The binder covers a largely helical surface of a UspA domain-containing protein from Rhodocyclales, where aromatic and aliphatic side chains lie among charged ones. All structures and binding effects described here come from prediction rather than experiment.

The target sequence: MCQATDNRGNHMLNSPATENLSSDTESHPLRLLIPVDATDATSHAIDYAIRRAQAGSAVKVSLLYVIEPVNSWEVLKFRTRQEIGEHFQQRSEIFLDEAAKALAAAGIASQRHCRQDETVHGILAFAEEHACDEIVVPETKSCSIFSCGLASKLAKESPGIPVVQIREDGRPLH

The starting design, a 77-residue minibinder: QDELEKFLIKDLGFKEREAEFLADFIMFLIGDSDVSDDELKKAIVYILMKYFKVDDDVEKAKQKAAKIVQFLRENNQ

This is the structural model for those sequences.
């Protein structure tokens, strides 16, 4: 269309045209990474996601449970690495499902993920792989069953992905 | 086990979800195994230090582990 169809680029026959501009459409959702554990901290991070969606962002959540492998024979004499991994995977499914249901009830799309890794590395590697815009974690002085001071460690080692610390009410620290 | 969870909360000060996780993992490790008190204590110390970040104070973890093993034995675990 070329020559026969039309010469849309024909400068000699420029016609005035009124273009109807519709409202701008966001092409990139805000991707939040929420590390999940068995504590109340997960619910606070979910509240943050809901607040961002209510403020008008198109929010998508990645829920990540990081299983730290056992390396001590003190535990491995009782169960194999495979048995322990399967146990933690079954536990992770419970917590990931609870979090996904809470987000779905608020109309927020989510994906559930489980990785065996060191907690900080697993979170940061996932965030880079999935192009997450923010990593949402509880404020520094809250100890979880998987890490104390997680927010500080993530902020120190993050390759530029913002780490949002969440208060008990779901509001960011800053 | 519900009774272990209650013990962890009431007597050792764990939060509810922490106690649930810890009790579940301990009962999973024990299963049907015939294990000595010393071996079980060592496993629980590792779990407390690795997963609960007990301020890197191994002596506190040992004290808690000893109490947990005592509770388990008093309840035929």

The binder's helix 2 runs past the target's R79, I84, H87, F88 and R91, while helix 3 and the preceding loop face the target's V70 to F78. The starting design is the first lead, and each variant is made from the current lead and compared with it.

## Methionine at 28

What does F28M do in the binder's helix 2? The variant scores below the starting design. F28 lies against the target's R79, E83, I84 and H87 and makes a backbone hydrogen bond with R79. Methionine keeps all of this except the E83 contact, and binder D24 loses its hydrogen bond to target H87. A flexible chain probably fills this site less well than a broad ring.

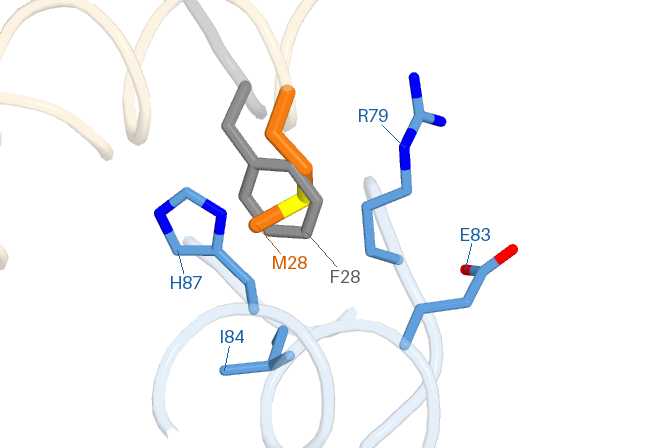
F28M beside target R79, E83, I84 and H87, with the old side chain gray, the new one orange and target residues blue. Throughout, dashed lines are the polar contacts of just the one model drawn; a bond that most other predictions lack is treated as absent in the text.

## Asparagine at 21

How does F21N, earlier in the same helix, fare? Computed binding goes up, and this variant becomes the current lead. Phenylalanine rested on the target's F88, whereas asparagine hydrogen-bonds to its R91. Binder F25 also gains contact with target V75, and binder Y51 with target E68 and V70, though binder K50 loses its salt bridge to E68. A small polar group may suit the arginine and let neighboring side chains settle closer.

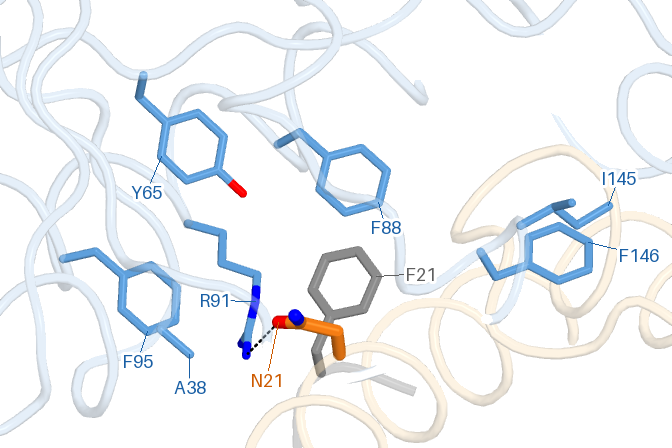
F21N with target A38, F88, R91 and F95 among the surrounding residues.

## Positions 20, 51 and 56

What follows from E20Q, Y51F and D56I together? The modelled interface deteriorates. Without its hydroxyl, binder residue 51 keeps the target's V70 and F88 but loses E68, including a hydrogen bond to its backbone. Q20 and I56 only graze the target. Binder N21 gains target A38 and F95, while binder F25 and L29 leave target V75. No one substitution can be singled out.

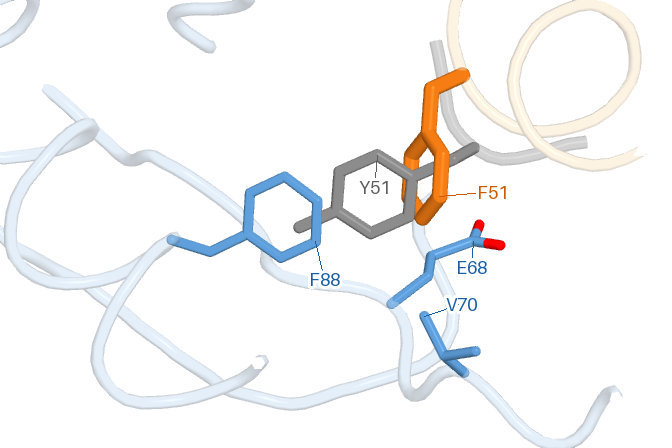
Y51F near target E68, V70 and F88, with the old binder laid onto the new pose.

## Positions 17, 21 and 25

What happens with R17Q, N21P and F25Q, all in helix 2? The variant scores far below the current lead, and the prediction cannot place it reliably. In the lead, R17 forms a salt bridge with target D37, N21 bonds to target R91, and F25 touches target V75 and F88. Removing a charge and a ring could each matter, as could proline, which tends to disrupt helices.

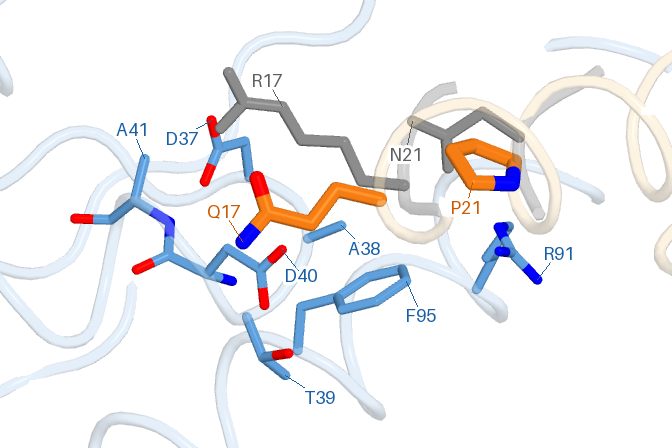
R17Q and N21P near target D37, A38, R91 and F95, with the variant laid onto the earlier design's pose.

## Positions 29, 35 and 43

How does the binder respond to L29I, V35T and A43H? Computed binding drops sharply, and no dependable pose emerges. All three original residues touch the target's F78, and L29 also reaches its V75 and R79. Altered branching, a new hydroxyl and a bulky histidine may together spoil the nonpolar fit around that ring.

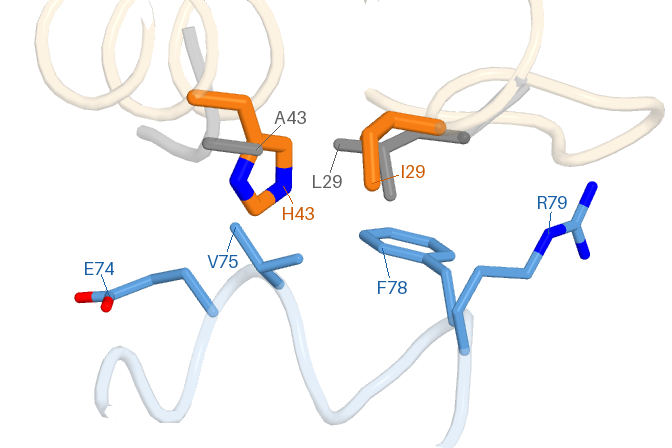
A43H and L29I around target E74, V75, F78 and R79.

## Positions 20, 29 and 42

Where do E20P, L29K and K42Y leave the design? It scores far below the current lead, with its position on the target uncertain. E20 had little contact, and K42 lay against the target's E74. Lysine at 29 would bring positive charge to the target's nonpolar V75 and F78, beside the already positive R79. Proline in helix 2 is another possible cause.

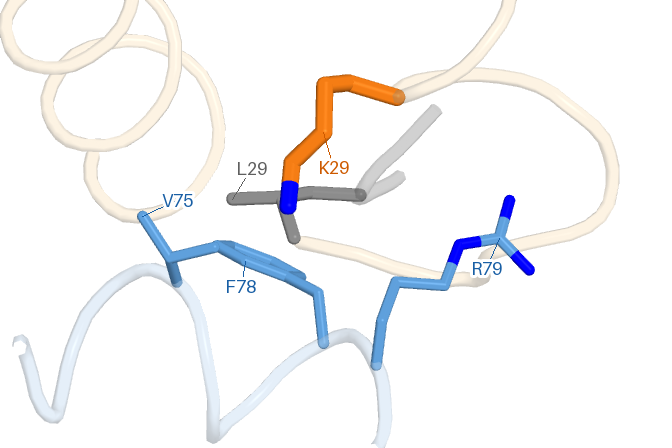
L29K beside target V75, F78 and R79.

## Positions 21, 31 and 39

What is the effect of combining N21F, G31K and E39D? The modelled interface deteriorates greatly. Binder residue 21 trades its hydrogen bond to target R91 for contact with target A38 and F88, and binder F25 and L29 lose target V75. K31 adds a backbone hydrogen bond with target R79, and D39 preserves the salt bridge to target K77. The result agrees with the earlier preference for asparagine at 21, though the other substitutions may contribute.

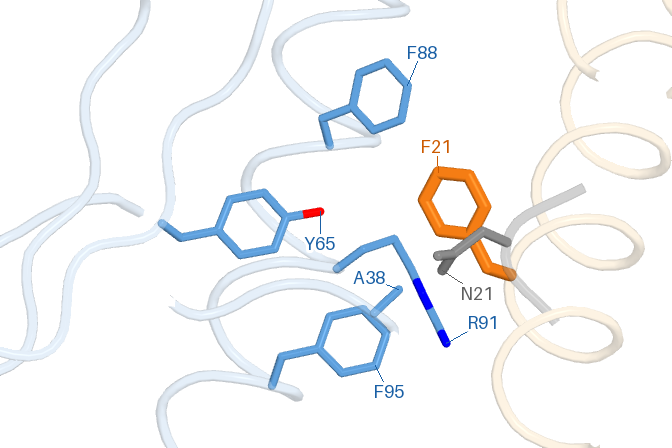
N21F among target A38, Y65, F88, R91 and F95.

## Positions 31, 33 and 51

What do G31E, S33V and Y51L bring? The variant scores above the current lead and replaces it, carrying N21 along. In the binder's loop, E31 gains a backbone hydrogen bond with target R79, and V33 settles against target F78, which serine only brushed. In helix 3, L51 keeps target F88 but gives up E68 and V70. Binder F25 also gains target I84. Better cover of F78 is a plausible benefit, but the credit belongs to the set.

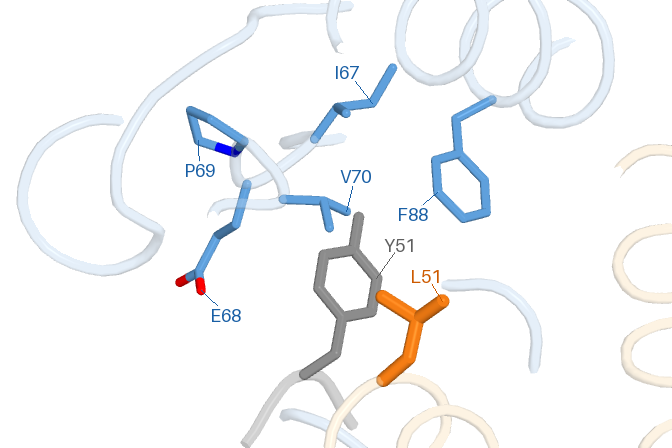
Y51L near target E68, V70 and F88.

## Lysine at 28

What does F28K do on its own? Computed binding goes down steeply. The backbone hydrogen bond with target R79 survives, but the ring's packing against target R79, E83, I84 and H87 disappears. Binder D24 also loses target H87 and R91. A slender, charged chain seems a poor replacement for the ring.

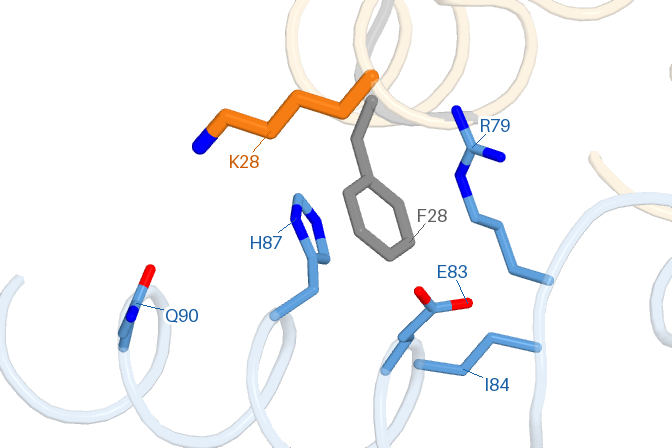
F28K with target R79, E83, I84, H87 and Q90.

## Serine at 25

How does F25S change things? The variant scores well below the current lead. Phenylalanine spanned the target's V75, I84 and F88, while serine offers only a hydrogen bond to its H87. That bond apparently cannot repay the loss of so much buried nonpolar surface.

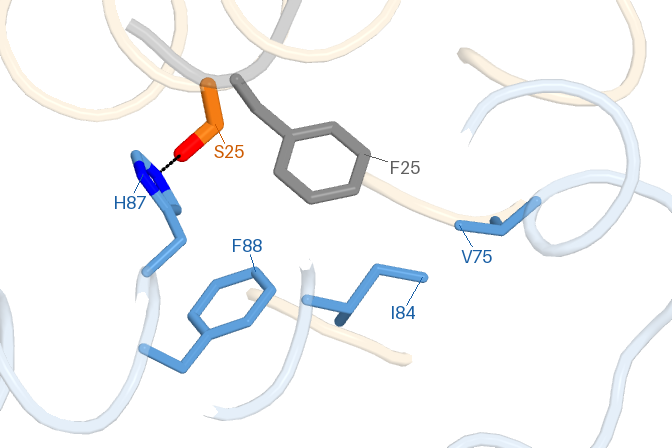
F25S among target V75, I84, H87 and F88.

## Positions 21, 28 and 29

What comes of N21T, F28N and L29I? The modelled interface deteriorates severely, leaving no trustworthy pose. In this lead, N21 hydrogen-bonds to target R91 and the backbone of target A38, while L29 touches target F78 and R79. Losing the ring at 28 fits the earlier declines there, but two new beta-branched residues could also strain the helix.

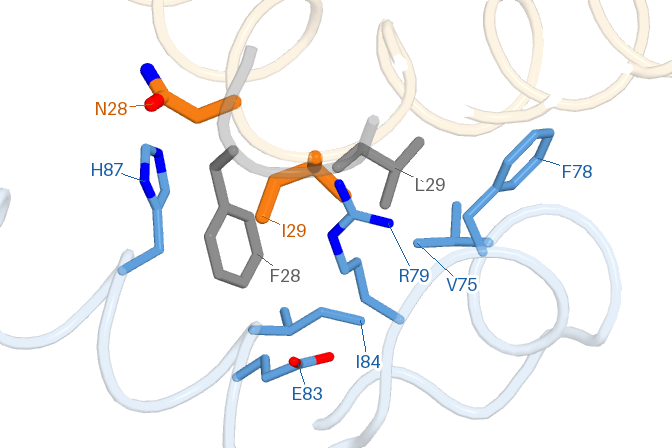
L29I and F28N near target F78, R79, I84 and H87.

## Positions 25, 28 and 54

How do F25Y, F28D and V54Y act together? Computed binding falls a long way, and the binder shifts on the target. Y54 replaces a loop residue with no steady contact and reaches a new patch, including target D37, V137, P138 and L150. However, Y25 exchanges target V75 and I84 for H87, and D28 retains only its backbone bond with target R79. The new patch does not appear to offset the losses along helix 2.

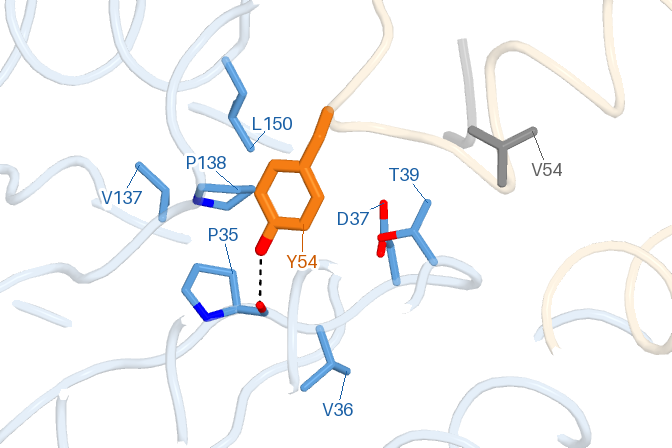
V54Y near target P35, D37, V137, P138 and L150, with the old binder laid onto the new pose.

## Aspartate at 28

And what about F28D alone? It scores far below the current lead. Aspartate keeps the backbone bond with target R79 and adds a hydrogen bond to target H87, but the ring's packing is gone, and binder D24 again loses target H87 and R91. Since either charge does badly here, the site probably depends on nonpolar bulk.

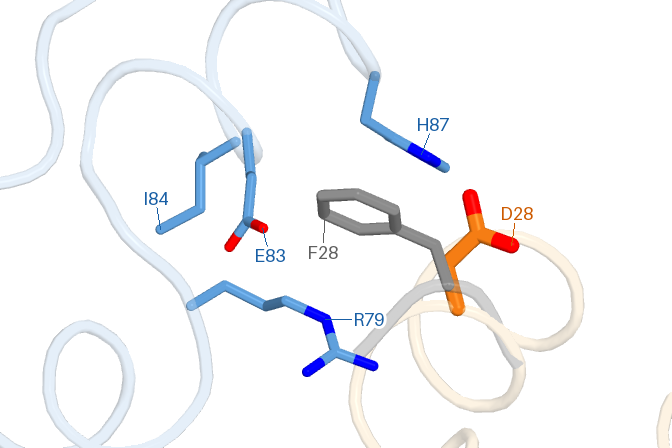
F28D beside target R79, E83, I84 and H87.

## Tryptophan at 35

What does V35W do in the binder's loop? Computed binding stays about the same, and the lead keeps valine. Tryptophan touches the target's F78 as valine did, while binder V33 loses that contact. The larger residue may simply take over surface its neighbor already covered.

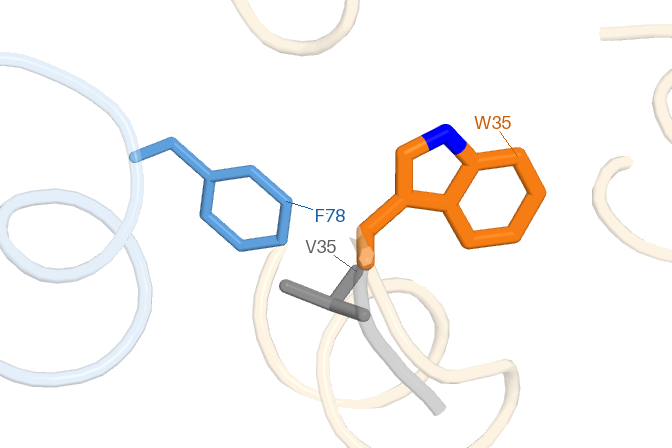
V35W beside target F78.

## Positions 20, 24 and 42

How do E20H, D24H and K42E compare with the current lead? The variant scores below it. H24 still lies against the target's H87 and R91 but lacks aspartate's hydrogen bond and salt bridge to them. Binder residues 20 and 42 remain marginal contacts. Binder F25 also moves from target V75 and I84 to H87, so the lost polar bonds need not be the cause.

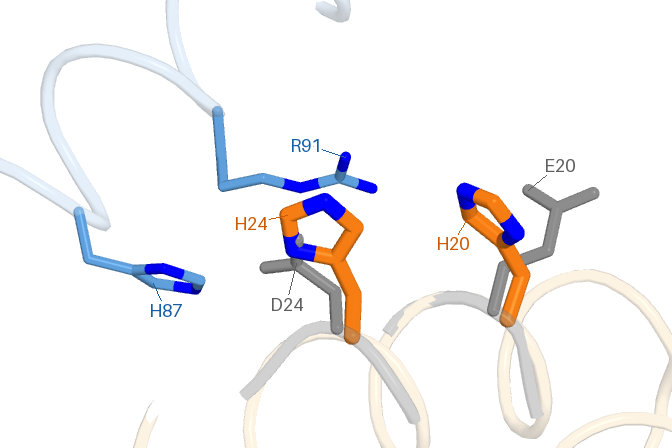
D24H and E20H near target H87 and R91.

## Positions 25, 28 and 30

What results from F25Y, F28L and I30F? Computed binding goes down heavily, and the prediction finds no convincing pose. Both phenylalanines that meet the target's I84 change at once, one gaining a hydroxyl and the other losing its ring. I30 had only slight contact with target R79. Disturbed central packing is a likely explanation, though the effects cannot be separated.

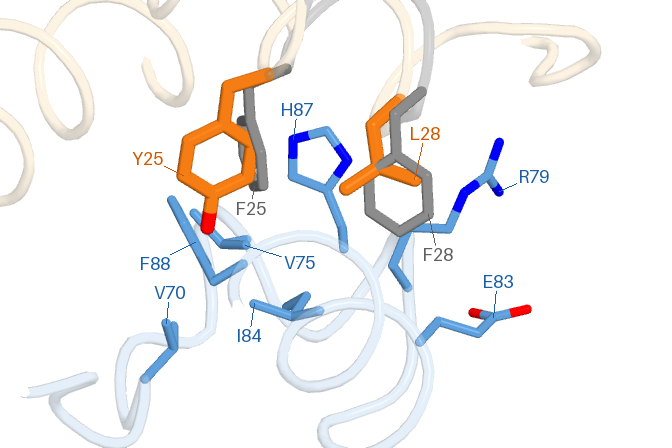
F25Y and F28L near target V75, R79, I84, H87 and F88.

## Leucine at 24

What difference does D24L make? The variant scores about level with the current lead, which keeps aspartate. Leucine still rests on the target's R91 but forms neither the salt bridge to it nor the hydrogen bond to target H87. Binder E20 now pairs with R91, and binder F25 gains H87, which may compensate.

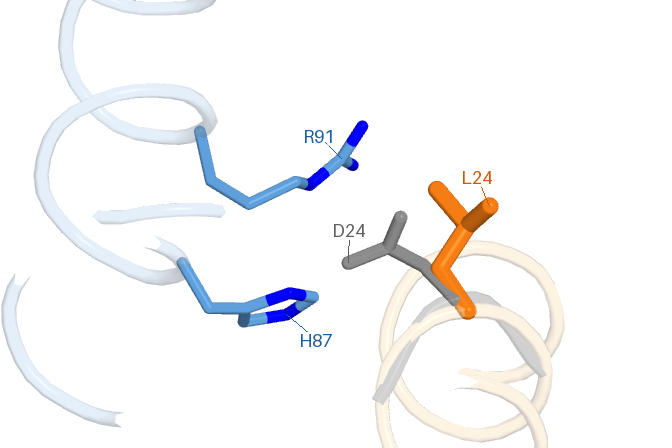
D24L beside target H87 and R91.

## Positions 17, 29 and 31

What do R17I, L29S and E31F do together? The modelled interface deteriorates markedly, so the lead stands. I17 keeps the target's F95 but loses arginine's salt bridges to target D40 and E98. S29 scarcely reaches target F78 and R79, and F31 has no steady contact. Binder L40 and A43 also leave F78. Lost charge pairing and looser packing probably both contribute.

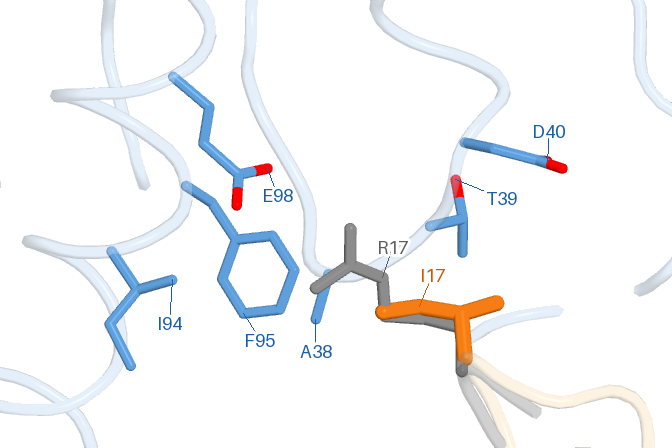
R17I near target D40, F95 and E98.

## The final design

The best design overall carries F21N, G31E, S33V and Y51L. It scores far above the starting design, and its interface is predicted with confidence.

Its sequence: QDELEKFLIKDLGFKEREAENLADFIMFLIEDVDVSDDELKKAIVYILMKLFKVDDDVEKAKQKAAKIVQFLRENNQ

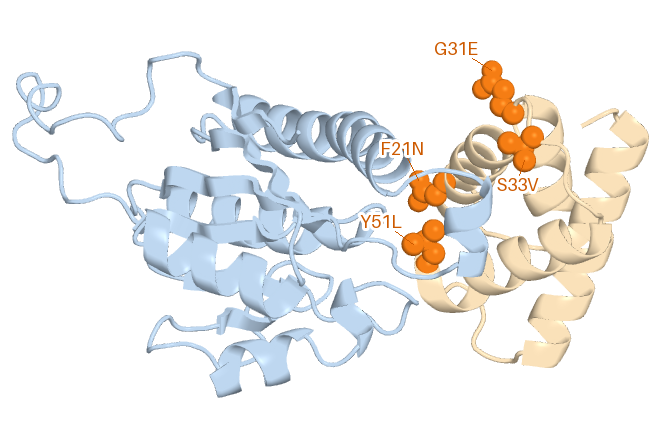
The whole final complex, with the target pale blue, the binder pale orange and side chains that differ from the start as orange spheres.

## What this target wants

The predictions favor phenylalanine at binder positions 25 and 28, the first across target V75, I84 and F88, the second against target R79, E83, I84 and H87. At 21 they favor asparagine, which hydrogen-bonds to target R91 and the A38 backbone. Single substitutions support all three choices.

Evidence elsewhere comes mostly from combined substitutions. The favored design surrounds target F78 with nonpolar binder residues L29, V33, V35, L40 and A43, and sets L51 on target F88. Binder R17 pairs with target D40 and E98, binder E39 pairs with target K77, and binder E31 makes a backbone bond with target R79. Leucine at 24 and tryptophan at 35 are tolerated without predicted gain.

The predictions argue against small polar or charged replacements for the two central rings, even when these add a hydrogen bond. More tentatively, they disfavor polar residues at 29, loss of the positive charge at 17 and proline in helix 2.